Side-chain substitutions in a minibinder against a TnsA endonuclease N-terminal domain-containing protein

The target, a TnsA endonuclease N-terminal domain-containing protein from Bacillales, had the sequence MNIQLNVQMKGYFDKKTIDWEDSLMIRKGQPQWKVEQRRLKEGRGQGHGVDYQPYIKTYDFSSKGVRTRSLGWKTGRHHHFMSRDEYHYFLTLEFSDRVVDIREQYPLLPKERTIEIAKELNVSHPSDDNGDPVVMTTDFNITVLGEHSPEDLQDVIRTLKPSLSS

The starting design, a 69-residue minibinder, was VRLSREAREFAAILTAFLAPDREPAVFLMPGPDGRGDDSYRLFVFENRRRVPVTRETRRVYPARIARLR

In silico complex, binder last:
């Protein structure tokens, strides 16, 4: 019996069960489109404020990297971070009076558009081990008060990349 | 300090997707190790766009803060 079916239908089952199924699918070389379809069905990347679901969550992966989950004061939800850099940057956002929403692990959808852009620019699109393009994410989509009118909100997309000098 | 080719290409796709008519802002900031004056470790790419006025954004962001002031 496929454990994955029970988890998706209930939505509240053990996070370890979800992580196990994702780990198993990765070990079996499951195509990225299946992972993508499941995430989109779950509403990953949709919503604002407390209703937002990040595209990538800490329990999607079992053991790699530093991953952190933190309750956000501005949003009233738990946020998911894949590195210390992301977590520390998130803390600076929580202290800003101009920030009204923080959407981490924000997907660039539809994927076909980023693939088309990569071709137009003659650059490599992020891909999995099979060479299949993956959904690109940005670390933060930050909603802030507008510069000229506080009534006009802006999305400020910020992506963190470590330098090579270390 | 510098970016990898992969990170530069990632940022190029991201910029063209989010704000094709505007150059991104690029910042350097210290990483979590907190090393001081010569230890900027993190490139931050910034793209800005207006939040569309929709039924959901009006509901989630009441008064767009203006009503609170």
């Amino acid at each position: 019996m496929n454990i994955q079916l029970n988890v998706q239908m209930k939505g509240y089952f053990d996070k370890k069960t979800i992580d196990w199924e994702d780990s198993l699918m990765i070990r079996k070389g499951q195509p990225q489109w299946k992972v993508e379809q499941r995430r989109l069905k779950e509403g990953r990347g949709q919503g604002h404020g407390v209703d937002y679901q990040p595209y990538i969550k800490t329990y999607d992966f079992s053991s790699k990297g530093v991953r952190t989950r933190s309750l956000g004061w501005k949003t009233g939800r738990h946020h998911h971070f894949m590195s210390r850099d992301e977590y520390h940057y998130f803390l600076t956002l929580e202290f800003s009076d101009r920030v009204v929403d923080i959407r981490e692990q924000y997907p660039l959808l539809p994927k076909e558009r980023t693939i088309e852009i990569a071709k137009e620019l003659n650059v490599s699109h992020p891909s999995d081990d099979n060479g299949d393009p993956v959904v690109m994410t940005t670390d933060f989509n930050i909603t802030v008060l507008g510069e000229h009118s506080p009534e006009d909100l802006q999305d400020v997309i910020r992506t963190l990349k470590p330098s090579l000098s270390s | 300090v510098r970016l990898s080719r992969e990170a530069r290409e990632f940022a190029a796709i991201l910029t063209a997707f989010l704000a094709p008519d505007r150059e991104p802002a690029v910042f350097l900031m210290p990483g979590p190790d907190g090393r001081g004056d010569d230890s900027y470790r993190l490139f931050v790419f910034e793209n800005r766009r207006r939040v569309p006025v929709t039924r959901e954004t009006r509901r989630v962001y009441p008064a767009r803060i203006a009503r609170l002031r």

The site centred on a target strand running from Asp152 to Pro162, which paired with the binder's second strand. On one side, the binder's first helix covered a largely nonpolar patch including target Leu108, Ile117, Val123 and Met136. Elsewhere, binder loops reached target Asp85, His48 and Asp101. All structures and outcomes were computed by structure prediction, and none was tested experimentally.

Each mutant was built on and compared with the template, the best design up to that point. Substituted residues belong to the binder, and their contact partners to the target.

The first mutant combined p.Ala7Arg, p.Ile13Val and p.Arg50Tyr. Ala7 had touched Lys161, Ile13 had nestled among Ile117, Val123, Met136 and their neighbours, and Arg50 had formed a salt bridge with Asp152. It scored far below the template, with no reliable placement on the target. A positive charge beside Lys161, a less well filled patch or the lost bridge could each have contributed.

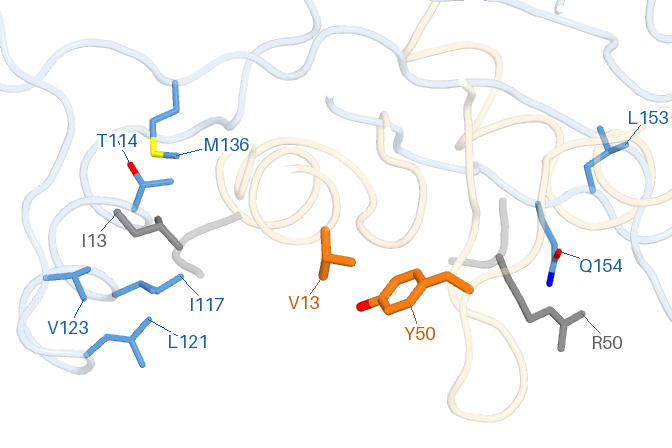
p.Ile13Val and p.Arg50Tyr overlaid on the earlier pose near target Ile117, Val123 and Leu153, with old side chains gray, new ones orange and target residues blue. Here and below, any dashes link polar atoms that lie close in one sampled model; the description keeps to bonds found in a majority of the models.

Next came p.Phe10Leu, p.Ile13Asp and p.Glu46Phe. Phe10 had lain against Pro126, Met136 and Lys161, next to Ile13 on the nonpolar patch, while Glu46 had paired with Arg158. This mutant also fell far below the template, and its position was uncertain. Burying a carboxylate at position 13 was probably costly, although a ring and a salt bridge were removed too.

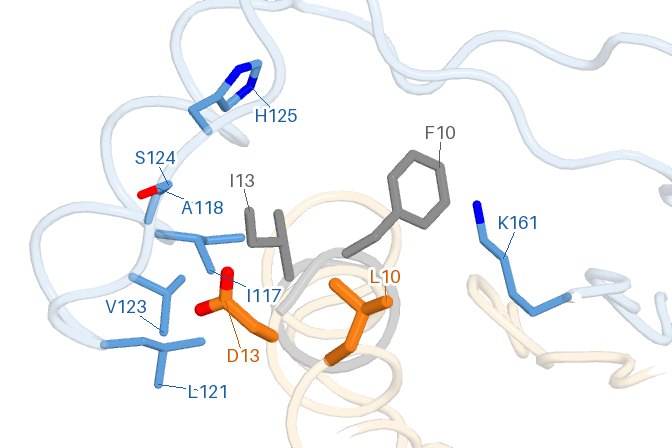
p.Ile13Asp and p.Phe10Leu overlaid on the earlier pose, with target Ile117, Val123 and Lys161.

The substitutions p.Glu9Phe, p.Leu14Ala and p.Phe17Ser all lay in the first helix. Glu9 had hydrogen-bonded to the Ser124 backbone, Leu14 had touched Leu108 and Thr159, and Phe17 had covered a surface from Leu108 to Ile117. The score was far below the template's, and no dependable complex emerged. Shrinking two nonpolar side chains together may have left the helix too little purchase.

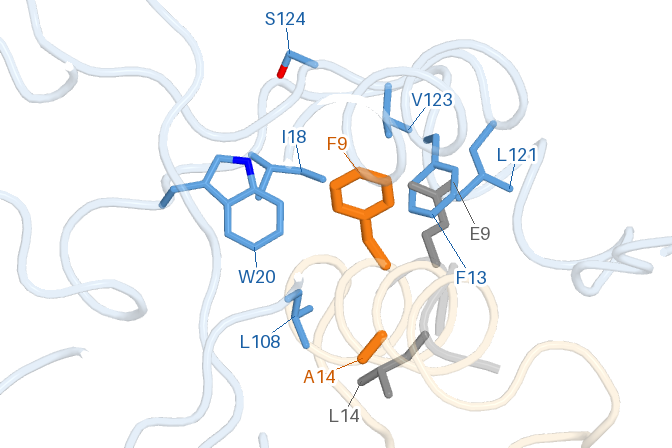
p.Glu9Phe and p.Leu14Ala, with target Leu108, Val123 and Ser124.

At the N-terminus, p.Val1Ala and p.Arg2Thr replaced residues resting against Ser163 and Leu164, respectively. The mutant scored level with the template and was not retained. Ala1 only grazed the target, but Thr2 kept the main-chain hydrogen bond to Leu164, suggesting that these side chains mattered little.

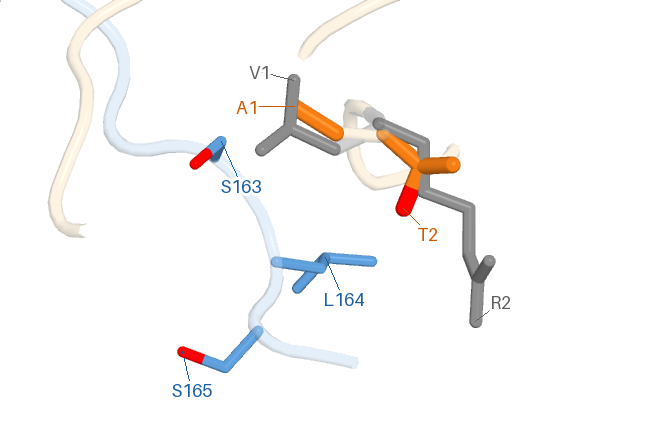
p.Arg2Thr and p.Val1Ala beside target Ser163 and Leu164.

Another mutant carried p.Glu9Ala, p.Leu14Lys and p.Leu42Glu. Glu9 had met Val123 and Ser124, Leu14 had met Leu108 and Thr159, and Leu42 had adjoined Asp85 and Leu160. It scored far below the template. Ala9 lost the Ser124 bond, and although Lys14 found hydrogen bonds to Thr137 and Thr159, it brought charge beside Leu108 and Met136. Glu42 approached Asp85, making repulsion another plausible cause.

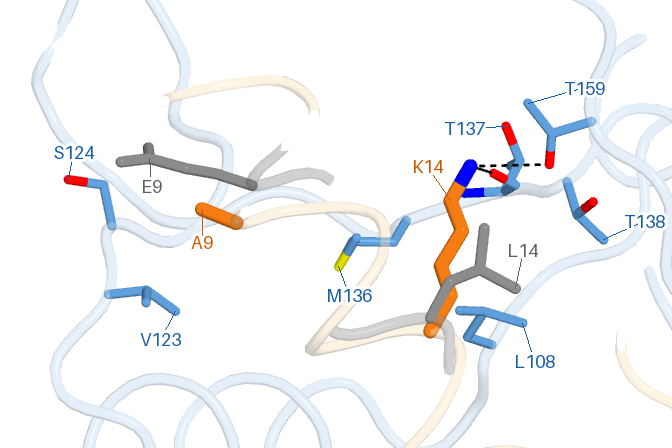
p.Leu14Lys and p.Glu9Ala, with target Leu108, Val123, Thr137 and Thr159.

With p.Ala12Gly and p.Ile13Lys, a glancing contact with Leu121 and the central contact on the nonpolar patch were altered together. The result lay far below the template, and the binder could not be placed with confidence. Lysine probably suited this patch poorly, and glycine may also have loosened the helix.

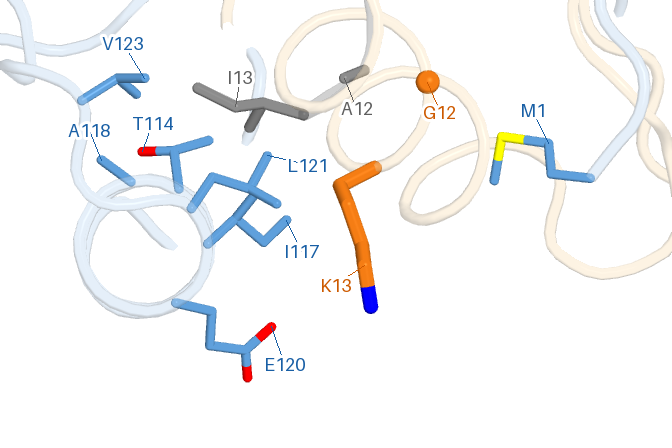
p.Ile13Lys and p.Ala12Gly, with target Ile117, Leu121 and Val123.

The following mutant contained p.Pro32Arg, p.Leu42Asn and p.Glu56His. Pro32 had sat against Arg84, Asp85 and His88, Leu42 against Asp85 and Leu160, and Glu56 had hydrogen-bonded to target His48. Scoring neither above nor below the template, it was set aside. Arg32 made backbone hydrogen bonds to Asp85 and His88, and Asn42 bonded to Asp85, perhaps offsetting the loss of contact at His56. A neutral amide was thus tolerated beside Asp85.

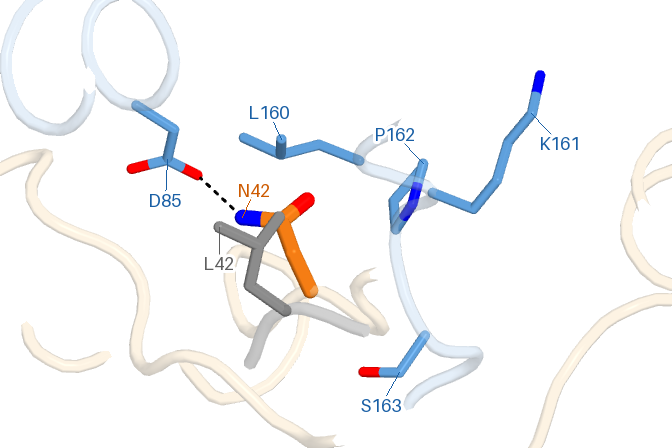
p.Leu42Asn among target Asp85, Leu160 and Lys161.

In p.Pro32Ala, p.Arg41Leu and p.Leu68Tyr, the residues replaced were the proline beside Asp85, an arginine paired through its backbone with Ser163, and a leucine without a stable partner. This mutant scored above the template and succeeded it. Ala32 hydrogen-bonded to Asp85, presumably through the backbone NH that proline lacks, and Tyr68 reached Pro150. Leu41 paired with Lys161, indicating a shift in strand register. Any of these could have helped.

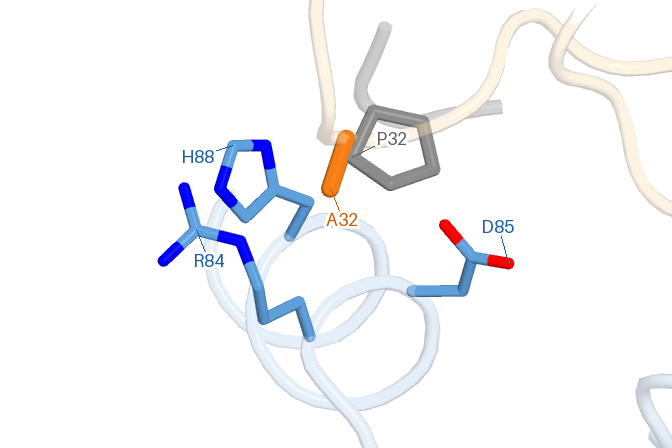
p.Pro32Ala facing target Arg84, Asp85 and His88.

The pair p.Arg58Lys and p.Ile65Val affected helical residues with no persistent target contact. The score matched that of the template, which was kept. Lys58 remained uninvolved and Val65 merely brushed Leu153, as might be expected of conservative changes at the periphery.

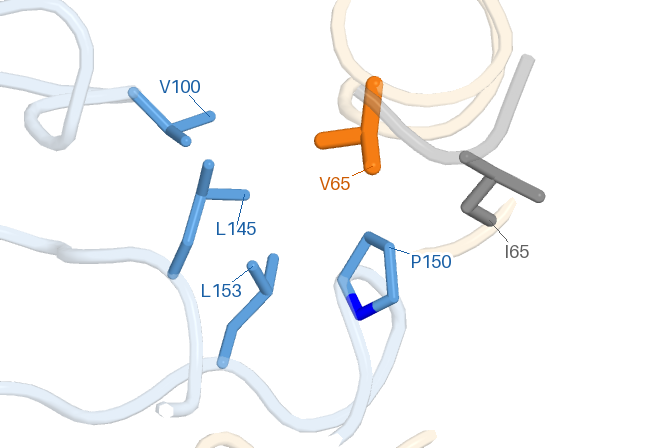
p.Ile65Val near target Val100, Leu145 and Leu153.

The next set was p.Asp33Ser, p.Leu41Gly and p.Arg49Lys. Asp33 had formed a salt bridge with Arg84, while Leu41 and Arg49 had made main-chain bonds to Lys161 and Asp155. The mutant scored below the template. Gly41 kept its bond, but Ser33 and Lys49 made only faint contact. The lost interactions, or the flexibility of glycine in a strand, could have been responsible.

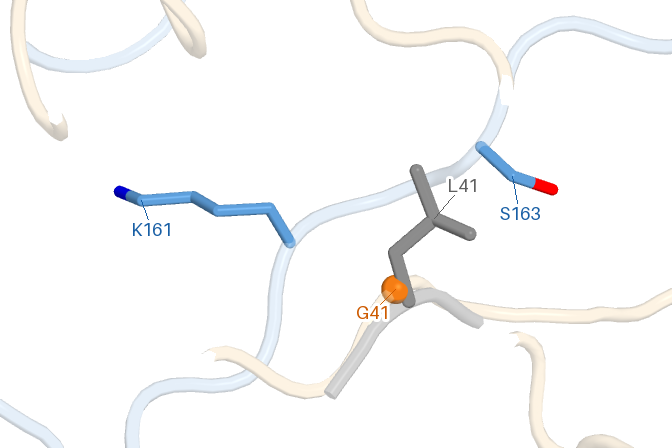
p.Leu41Gly beside target Lys161 and Ser163.

Two substitutions, p.Ile13Leu and p.Arg49Tyr, revisited the isoleucine on the nonpolar patch and the arginine paired with Asp155. Together they scored below the template. Leu13 retained most of its partners but lost Thr114, and Tyr49 disengaged from the target. The patch may have been sensitive to shape as well as polarity, though the lost strand bond was an equally possible explanation.

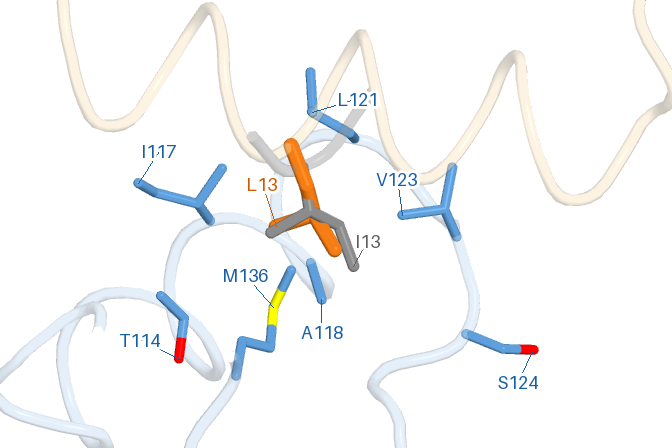
p.Ile13Leu among target Thr114, Ile117, Val123 and Met136.

A further mutant combined p.Ala32Thr, p.Phe45Ile and p.Tyr61Leu. Ala32 had bonded to Asp85, Phe45 had lain along Ile157, and Tyr61 had hydrogen-bonded to Asp101 amid target His48, Val100 and Leu153. Its score came in below the template's. Thr32 added a bond to Asp85, but Ile45 kept only its backbone pairing, and Leu61 lost Val100, Leu153 and the Asp101 bond. Removing the two rings probably outweighed the gain.

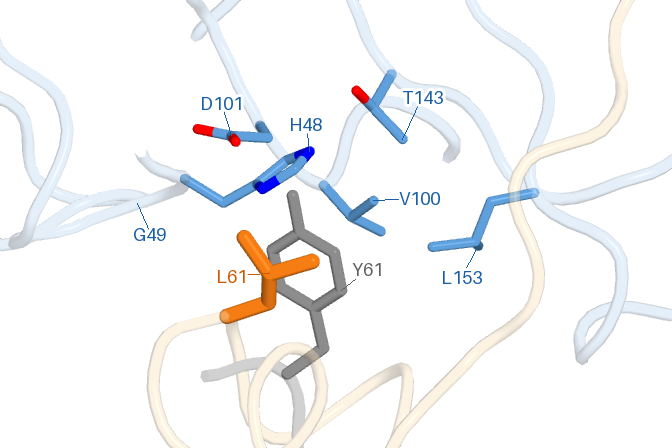
p.Tyr61Leu with target His48, Val100, Asp101 and Leu153.

The substitutions p.Tyr40Phe and p.Leu42Phe changed neighbours that both touched Leu160, with Tyr40 also meeting Asp85 and Leu42 meeting Tyr89 and Arg158. The mutant scored below the template. Both phenylalanines only skimmed the target. A ring may have been too bulky at position 42, where the smaller asparagine had fitted, and Phe40 had no hydroxyl to offer Asp85.

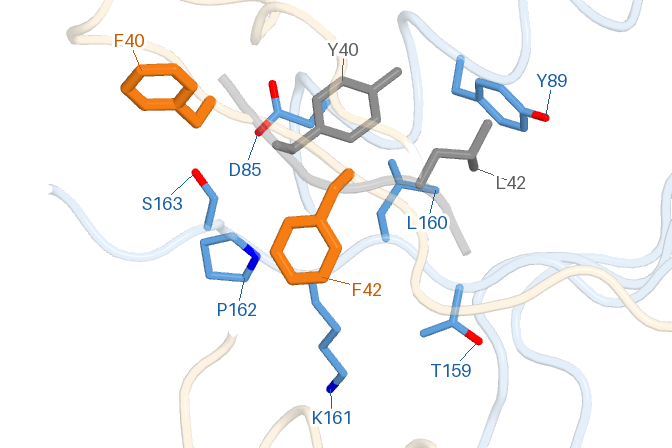
p.Leu42Phe and p.Tyr40Phe near target Asp85, Tyr89 and Leu160.

Then came p.Ala7Ser, p.Glu9Gln and p.Arg22Tyr. Ala7 had touched Lys161, Glu9 had engaged Val123 and Ser124, and Arg22 had lacked a regular partner. Scoring above the template, this mutant became the new one. Ser7 and Gln9 kept the same neighbours, though without the Ser124 hydrogen bond, and Tyr22 settled against Ile157. Covering this nonpolar side chain was a plausible benefit, but it was not isolated.

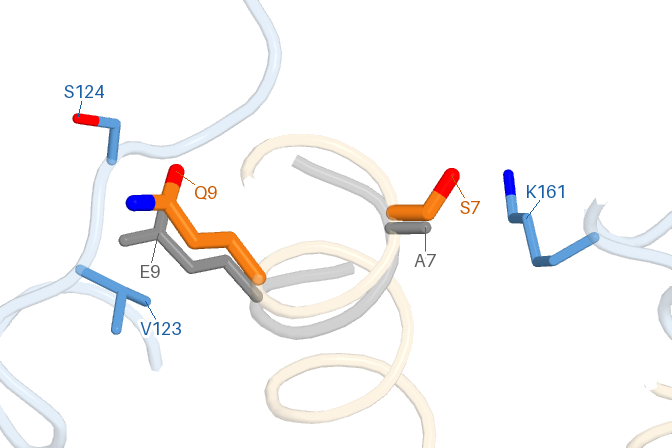
p.Glu9Gln and p.Ala7Ser with target Val123, Ser124 and Lys161.

The mutant bearing p.Phe17Ser, p.Val60Lys and p.Tyr68Leu altered the ring spanning Leu108 to Ile117, a contact with target His48, and a contact with Leu145 and Pro150. It scored on a par with the template and was not adopted. Lys60 still met His48 and Leu68 still met Leu145, but Ser17 hardly reached the target. The contacts did not explain why so large a loss was tolerated, and the earlier decline involving p.Phe17Ser could not be ascribed to that substitution alone.

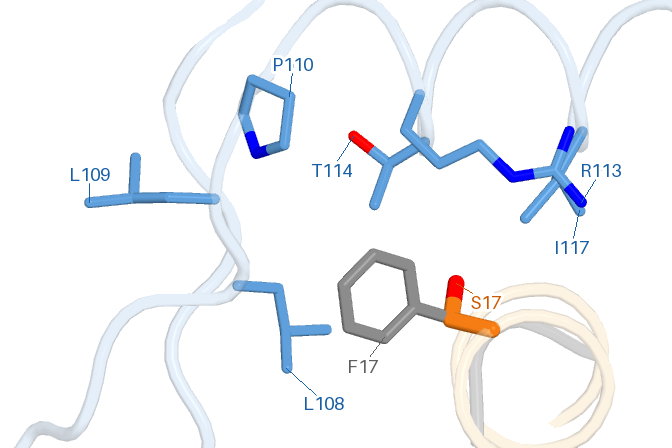
p.Phe17Ser facing target Leu108, Arg113, Thr114 and Ile117.

In p.Leu14Ile and p.Asn47Leu, the old residues had touched Leu108 and, through backbone bonds, Gln154 and Asp155. The score dropped below the template's. Ile14 kept Leu108 and Leu47 kept Asp155, but the Gln154 bond disappeared, as did the contact of binder Ile13 with Ile117. The β-branched isoleucine may have sat less comfortably in the helix.

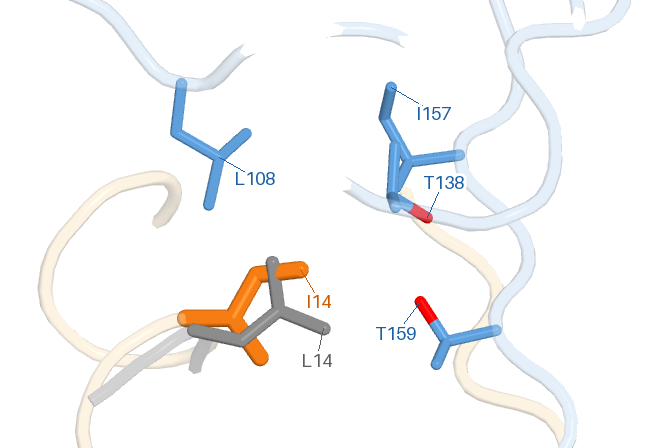
p.Leu14Ile near target Leu108, Ile157 and Thr159.

The substitutions p.Ser4Thr and p.Asn47Phe replaced a serine against Leu164 and the same asparagine beside Gln154 and Asp155. This mutant scored above the template and was carried forward. Thr4 stayed with Leu164, whereas Phe47 paired with Ile157 and lay against it, restoring the starting strand register. An aromatic ring may have favoured this arrangement where leucine had not, although Thr4 could have contributed.

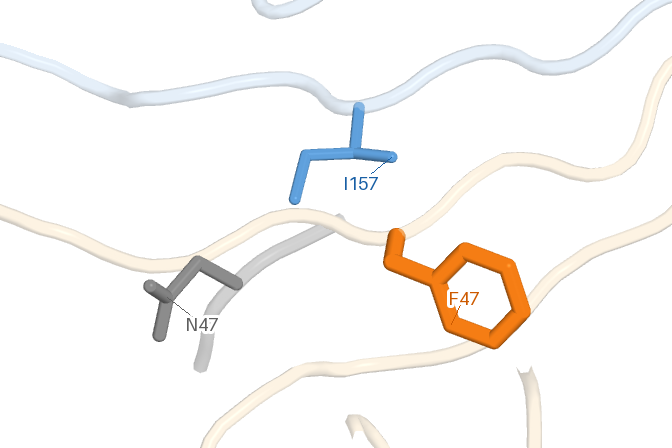
p.Asn47Phe beside target Ile157, with the old binder overlaid on the new pose.

The pair p.Leu3Phe and p.Phe47Tyr changed a leucine loosely adjoining Lys161, Pro162 and Leu164, and the ring on Ile157. It scored below the template. Tyr47 preserved the Ile157 contacts and Phe3 just reached Leu164, while binder Phe10 lost Pro126, and binder Tyr40 and Leu42 lost Pro162. The bulkier residue 3 may have disturbed that end of the interface, but a cost from the added hydroxyl could not be excluded.

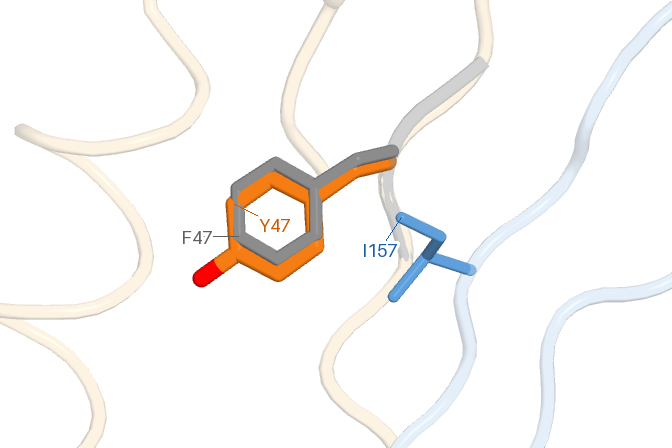
p.Phe47Tyr against target Ile157.

The best design overall was the p.Ser4Thr and p.Asn47Phe mutant, which inherited p.Ala7Ser, p.Glu9Gln, p.Arg22Tyr, p.Pro32Ala, p.Arg41Leu and p.Leu68Tyr. It scored far above the starting design and had a confidently predicted interface. Its sequence was VRLTRESRQFAAILTAFLAPDYEPAVFLMPGADGRGDDSYLLFVFEFRRRVPVTRETRRVYPARIARYR

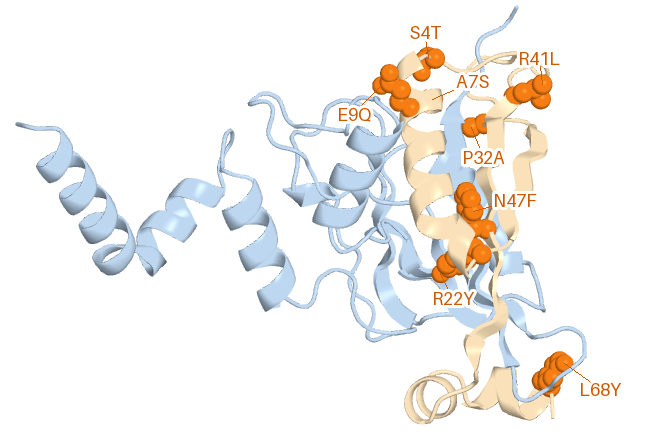
The final complex, with the target pale blue, the binder pale orange and side chains differing from the start as orange spheres.

Taken together, the predictions favoured a binder strand spanning positions 41 to 51 and paired with target Leu153 to Ser163, with Glu46 and Arg50 opposite target Arg158 and Asp152. Binder Tyr22 and Phe47 covered target Ile157. On the first helix, the preferred face was nonpolar, with Phe10, Ile13 and Leu14, while Phe17 proved replaceable in one background. Near target Asp85, the models favoured hydrogen-bond donors, namely the binder's Ala32 backbone and Tyr40 hydroxyl, with a moderately sized neutral residue at 42. Binder Tyr61 supplied a ring and a hydroxyl at target Asp101, and Tyr68 reached target Pro150.

The predictions disfavoured charge at binder positions 13 and 14, an acid or a bulky ring at 42, and loss of the ring at 61. Every mutant that altered Ile13 or Leu14 scored below its template, even when the replacement was similar. Because substitutions were always made in groups, these preferences remained inferences about individual positions.